User: The target is bacterial methylthioribulose-1-phosphate dehydratase.
Target sequence: MENHGVVLGGTDMMDAYQRFETLEFCCRTIVNAGKLGKVKYLSDEQVASYVNHIPRNISHFMDVEYPSDERALRTEMVNIIRRSCDQGLMISTYGTVSVRWRNDDFLITPRDVARWDILPSDIVQIKNGMAEAGKTPSRSVALHQRIYQLNPHINSIICTQPVNLMAHAVSGTKFDVRTIPESWIFLQDVPSIPFGLIYNDVDNVAGMFHNNRVVMVENDSVFVTGDKLLNTFDYLEVAEFSANSLVMASAIGPLKPIGDKEIDDLRIAFNVG
Starting minibinder: SKINYFLMDLDDFSDEELKSLLKDDPEARKIAEEFAEKFGLEVIAASSRNNVIVAAFKKDGRAFGAVAVKE

Co-folded model of the target and the binder:
């Protein structure tokens, strides 16, 4: 931690602490995963694929315009990101938010900017598959683009690593939303996919969001999608609340999920597809 | 031989920052070096807390981290 005069300011100390918080998060996630079951290990093939992955370069465009609707979306994104940090849903420089703007163009969080400090000017405009010049978008930008291209009903995407959802993702324990009927109304079923597919099989993963609002990525993250940013954030909150409840309830015994008949009844009662 | 729950990008940290944050633990570093040899990585630093090992690695200009549970 660098000193900048007589006072070791809270900003310098907070920066050092926030950079380390990723490691503290990993430890907490493993402890919670132990409550659910045994921690699941990555295969040698998954590790090799990750460490040898060569990210695609993204082209940049220079003639960037910021009309009022685009600037309003940036402000809304920053508000949601800060609320996510306040609730522990995003930490450090991790966590990705994007919002569809026009057709398949969208706004997305940058790489390597702390989420607590993010400003509307840090948000990256993606137009025709290119990033606005001078900025680097989140590493998952290709998946975000493909989700928007294949799914006209989706207008926002959030990818985060909340502690209780990640406990399910690293333990191989099914995150079974059917044990909480009210949560199922918001989330629907939540499938899990293996580590690495969000980079290695973008088209198939993007297609899953045709019928799934939320997808767990084993040992990695959760992706949440919706018809607008606020609804997408609501789904994230319900998902982590549900995961927390399941972690806490696991000490009592097996939970009984609702069946297909009860799901069909909920679909009719709440006009859910 | 086991052992990762997360792999994460650490490109926003310098080697010096990672060494400072992780405070090399000789036992954890030995385990991290076995992992690193298997995948052609260089160990920057490794630390342990209870039975959890966190290590930072470098390969081809990239930095990344891994987390493991010690049995």
């Amino acid at each position: 931690m660098e000193n900048h005069g007589v006072v070791l300011g809270g900003t310098d100390m907070m920066d050092a602490y926030q950079r380390f918080e990723t490691l503290e998060f990993c430890c907490r996630t493993i402890v919670n995963a132990g409550k659910l079951g045994k921690v699941k290990y990555l295969s040698d093939e998954q590790v090799a694929s990750y460490v040898n992955h060569i990210p695609r370069n993204i082209s940049h465009f220079m003639d960037v315009e910021y009309p009022s609707d685009e600037r309003a979306l940036r402000t809304e994104m920053v508000n949601i990101i800060r609320r996510s940090c306040d609730q522990g849903l995003m930490i450090s420089t991790y966590g990705t938010v994007s919002v569809r703007w026009r057709n398949d163009d969208f706004l997305i969080t940058p790489r390597d900017v702390a989420r607590w400090d993010i400003l509307p000017s840090d948000i990256v405009q993606i137009k025709n598959g290119m990033a606005e010049a001078g900025k680097t978008p989140s590493r998952s930008v290709a998946l975000h683009q493909r989700i928007y291209q294949l799914n006209p009903h989706i207008n926002s995407i959030i990818c985060t690593q909340p502690v209780n959802l990640m406990a399910h993702a690293v333990s191989g324990t099914k995150f079974d939303v059917r044990t909480i009927p009210e949560s199922w109304i918001f989330l629907q079923d939540v499938p899990s996919i293996p580590f690495g597919l969000i980079y290695n099989d973008v088209d198939n993963v993007a297609g899953m969001f045709h019928n799934n609002r939320v997808v767990m990525v084993e040992n990695d993250s959760v992706f949440v999608t919706g018809d607008k940013l606020l609804n997408t954030f609501d789904y994230l909150e319900v998902a982590e609340f549900s995961a927390n409840s399941l972690v806490m309830a696991s000490a009592i015994g097996p939970l009984k999920p609702i069946g297909d008949k009860e799901i069909d009844d909920l679909r009719i009662a709440f006009n859910v597809g | 031989s086991k052992i990762n729950y997360f792999l994460m990008d650490l490109d926003d940290f310098s080697d010096e920052e990672l060494k400072s944050l992780l405070k090399d633990d000789p036992e954890a570093r030995k385990i991290a070096e076995e992992f690193a040899e298997k995948f052609g990585l260089e160990v920057i630093a490794a630390s342990s807390r209870n039975n959890v090992i966190v290590a930072a690695f470098k390969k081809d200009g990239r930095a990344f981290g891994a987390v493991a549970v010690k049995e």

Model: All structures and binding changes here are computed predictions, not measurements.

User: With tyrosine in place of Phe6 and lysine in place of Phe39, is the binder predicted to hold on more tightly?

Model: No, predicted binding is far weaker, and the starting design remains the parent. Its Phe6 nestles among target Cys26, Thr29, Met166, Val170 and Asn219, while its Phe39 covers target Asp44, Val47 and Ala48. Both substitutions add polarity at partly hydrophobic sites, but the candidate cannot be placed reliably, and neither can be singled out.

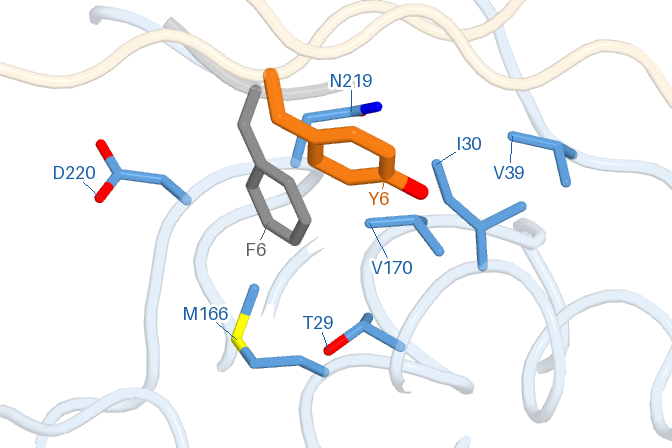
Tyrosine in place of Phe6, overlaid on the parent's pose near target Thr29, Met166 and Val170, with the old side chain gray, the new orange and target residues blue. The close-ups each come from a single predicted structure, whose polar contacts are dashed; the text goes by what most predictions agree on, which may be fewer bonds.

User: Does valine in place of Phe39 strengthen or weaken the modelled complex?

Model: It weakens it greatly, so the parent stays. Valine reaches only target Val47, and the salt bridge from neighboring binder Lys38 to target Asp44 disappears. Spanning this stretch of target helix seems to take a large side chain.

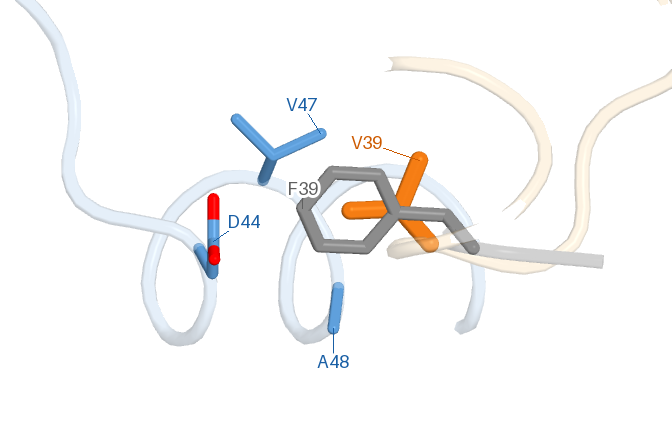
Valine in place of Phe39, with target Asp44, Val47 and Ala48.

User: What's the predicted outcome of phenylalanine in place of Leu21?

Model: No meaningful shift, and it is not kept. From the binder's first helix, leucine already touches target Phe20. The ring adds target Ala16, but leucine apparently covers this patch well enough.

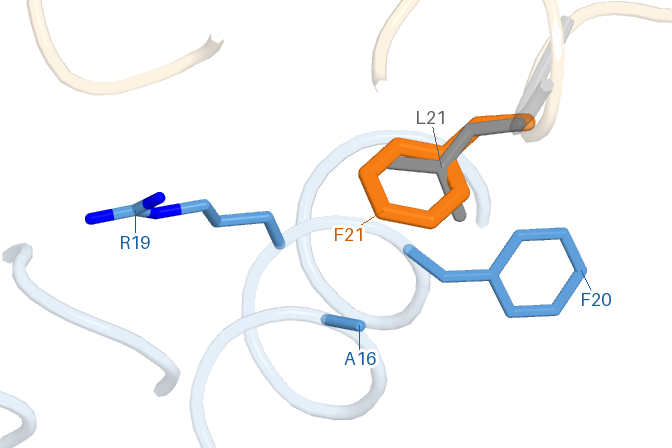
Phenylalanine in place of Leu21, near target Ala16 and Phe20.

User: Is valine in place of Tyr5 predicted to improve on the parent?

Model: Yes, an improvement, and this candidate becomes the parent. Tyrosine, in the binder's first strand, lies against target Ile30 and Val39. Valine keeps both, adds target Tyr41 and Val170, and gains a backbone hydrogen bond to target Asn219. Binder Asn4 also picks up a hydrogen bond to target Leu42. The smaller, strand-favoring residue probably lets this segment settle closer.

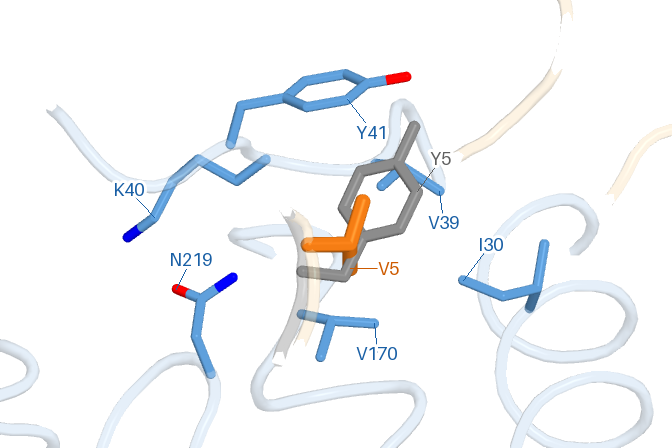
Valine in place of Tyr5, among target Ile30, Val39, Tyr41, Val170 and Asn219.

User: Do phenylalanine in place of Leu22 and leucine in place of Lys38 make a better or worse predicted binder?

Model: A far worse one, so both are dropped. In the parent, Leu22 touches target Phe20 and Lys38 pairs with target Asp44. Leucine cannot form that salt bridge, and the ring might crowd its surroundings, but with no dependable model of the complex the cause stays open.

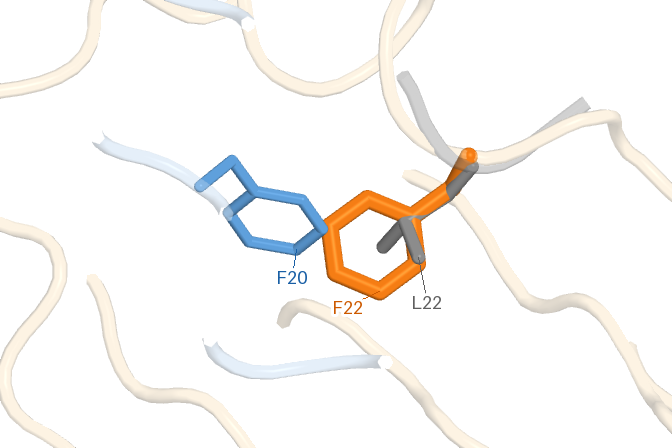
Phenylalanine in place of Leu22, overlaid on the parent's pose beside target Phe20.

User: Does isoleucine in place of Met8 tighten predicted binding?

Model: No, it is essentially unchanged, and methionine stays. Both side chains only graze target Thr22, Tyr50 and Tyr94, which suggests this strand position contributes little.

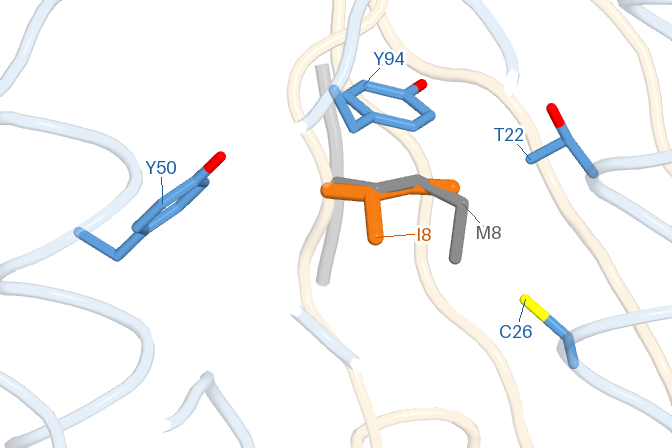
Isoleucine in place of Met8, near target Thr22, Tyr50 and Tyr94.

User: Does lysine in place of Asn4 strengthen or weaken the computed complex?

Model: It weakens it, so the parent stands. Lysine keeps the backbone pairing with target Leu42 and trades asparagine's additional hydrogen bond there for a salt bridge to target Asp44. Elsewhere, binder Arg49 loses its salt bridge to target Glu24, and binder Asp12 its backbone hydrogen bond to target Arg19. The long side chain may unsettle the wider fit.

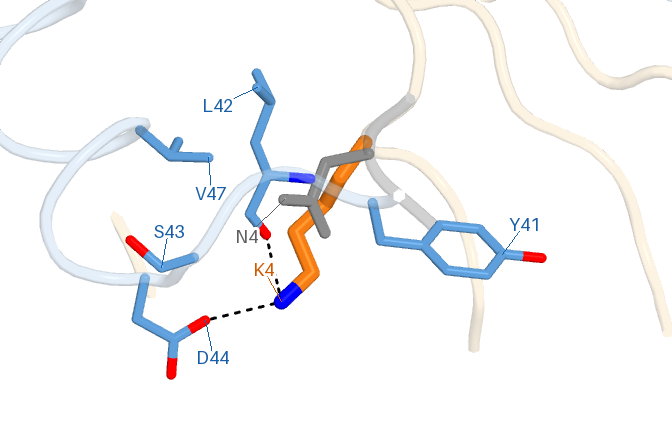
Lysine in place of Asn4, near target Tyr41, Leu42 and Asp44.

User: What's the expected outcome of lysine in place of Ile3 with valine in place of Asn4?

Model: An improvement, making this the new parent. Ile3 has no lasting target contact, whereas lysine lies against target Tyr41, which binder Val69 now touches too. Val4 retains only the backbone pairing with target Leu42. Lysine's long chain suits an aromatic face and valine suits a strand, but their contributions cannot be separated.

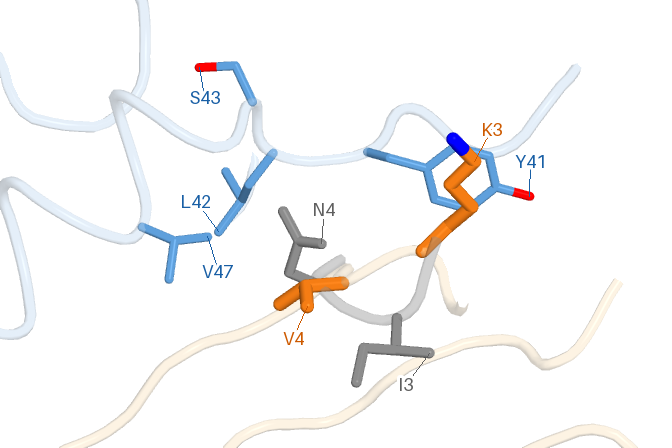
Lysine in place of Ile3 and valine in place of Asn4, beside target Tyr41 and Leu42.

User: Are isoleucine in place of Leu7 and tyrosine in place of Arg62 a predicted step forward?

Model: No, roughly equal, and neither is kept. The binder shifts, with Ile7 holding target Leu42 and Tyr50, losing Val47 and Phe195, and gaining a backbone hydrogen bond to Gln161. Tyr62 gives up arginine's hydrogen bond to target His53 but reaches target Arg111 and Arg139. Binder Asp9 loses its hydrogen bonds to target Tyr50 and Tyr94, so gains and losses may cancel.

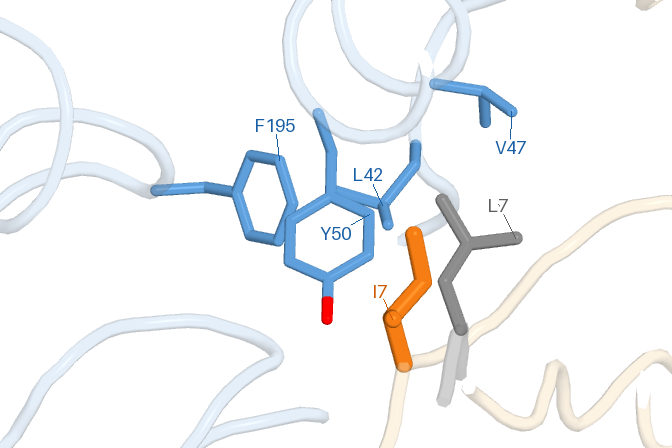
Isoleucine in place of Leu7, with target Leu42, Val47, Tyr50 and Phe195.

User: Does isoleucine in place of Leu41 make a better or worse binder in the predictions?

Model: Neither; it stays comparable, and leucine remains. This binder loop residue rests on target Val51, which isoleucine only brushes. A new backbone hydrogen bond from binder Met8 to target Tyr50 may compensate.

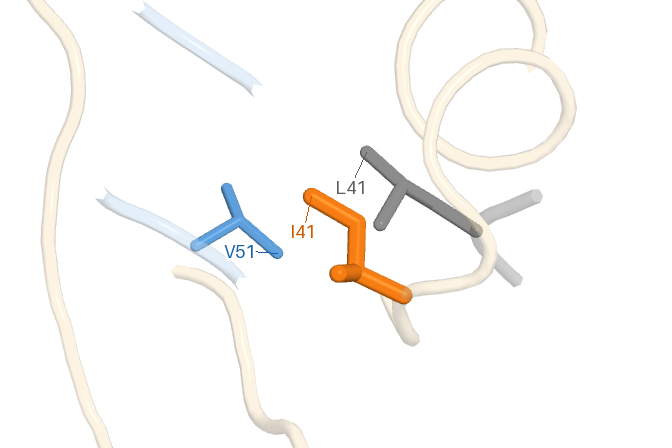
Isoleucine in place of Leu41, beside target Val51.

User: Is binding predicted to be tighter with tyrosine in place of Val4?

Model: No, it is weaker, so valine stays. Both residues make the same backbone pairing with target Leu42, and the contacts don't explain the decline. Given the lysine result, this position may prefer compact side chains.

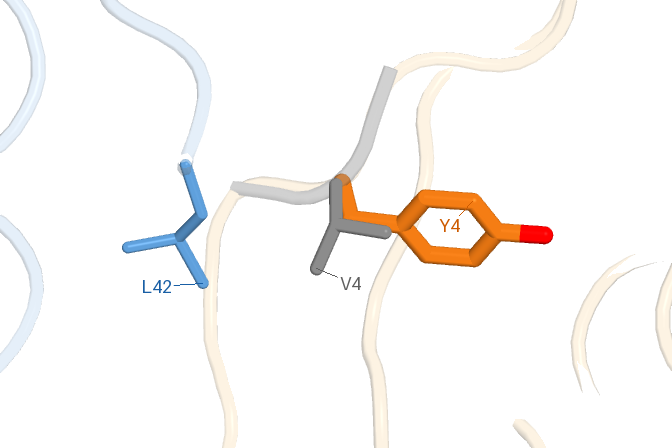
Tyrosine in place of Val4, beside target Leu42.

User: Do leucines in place of Phe13 and Arg62 strengthen or weaken the modelled complex?

Model: They do neither, and the parent is retained. The binder shifts, and its loop residue 13 leaves target Ala16, Arg19 and Phe20 for Thr93 and Ala114. Leu62 keeps target Pro55 and adds Arg139, but loses the hydrogen bond to His53. The new arrangement seems to offer an even trade.

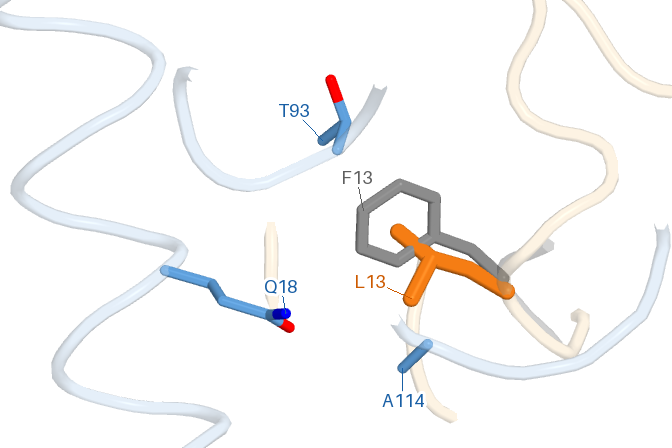
Leucine in place of Phe13, near target Thr93 and Ala114, with the parent overlaid on the new pose.

User: What's the predicted outcome of phenylalanine in place of Lys3 with tyrosine in place of Val4?

Model: A reduction, so neither is adopted. Phe3 touches target Tyr41 as lysine does, and Tyr4 still pairs with target Leu42. Tyr4 alone is already unfavorable and could account for the result, and Phe3 does not rescue it.

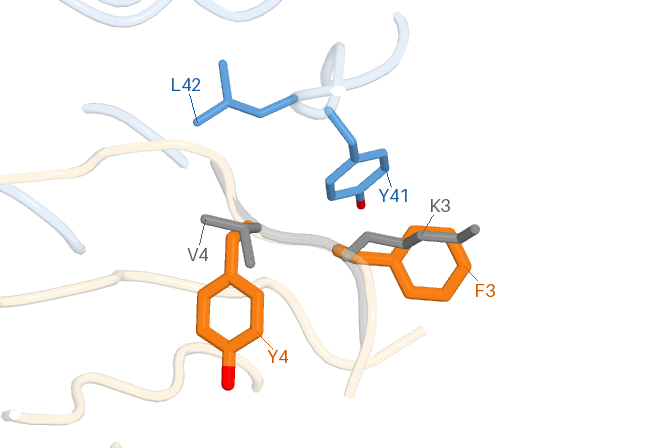
Phenylalanine in place of Lys3 and tyrosine in place of Val4, beside target Tyr41 and Leu42.

User: Are tyrosine in place of Glu17 and threonine in place of Phe39 expected to improve on the parent?

Model: No, they are a large step backward and are discarded. Tyr17 exchanges glutamate's salt bridge to target Arg19 for contact with target Asp15 and a hydrogen bond to target Gln18. Thr39 loses all of phenylalanine's steady contacts. That echoes valine at this position, though Tyr17 may contribute too.

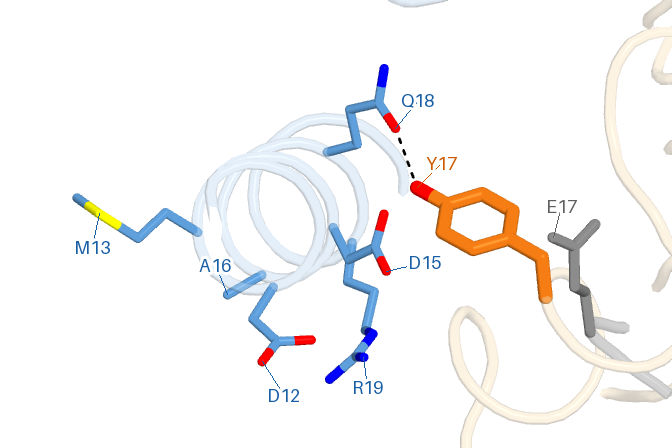
Tyrosine in place of Glu17, near target Asp15, Gln18 and Arg19.

User: Which design is best overall?

Model: The one with lysine in place of Ile3, valine in place of Asn4 and valine in place of Tyr5. It is predicted to bind far better than the start, with a confidently modelled interface.
Final sequence: SKKVVFLMDLDDFSDEELKSLLKDDPEARKIAEEFAEKFGLEVIAASSRNNVIVAAFKKDGRAFGAVAVKE

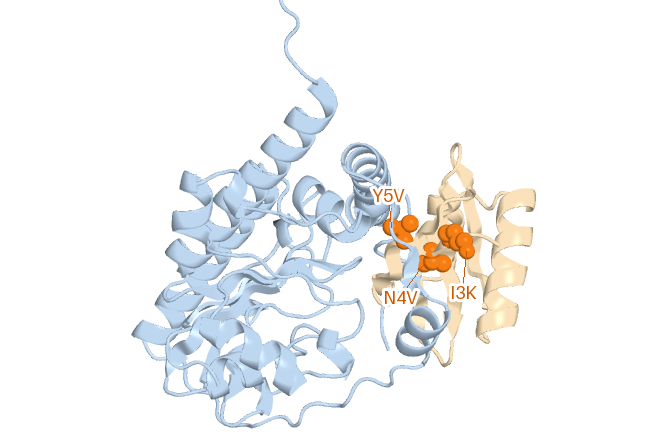
The final complex, with the target pale blue, the binder pale orange and the changed side chains as orange spheres.

User: What does this target want from a binder?

Model: The predictions favor a first strand that pairs with target Leu42, carrying compact valines at binder positions 4 and 5 and, as part of that combination, Lys3 against target Tyr41. Hydrophobic Phe6 and Leu7 continue the strand's contacts, reaching target Val170 and Tyr50 respectively. A large hydrophobic side chain at binder position 39, over target Val47 and Ala48, looks especially important.

The favored design also sets binder Asp9 and Asp11 against target Arg139, Glu17 against target Arg19, and Lys38 against target Asp44, though none of these charges is tested alone. Binder positions 8, 21 and 41 tolerate the hydrophobic swaps tried, without gain. The predictions argue against lysine or tyrosine at position 4, tyrosine at position 5 and, above all, shrinking Phe39.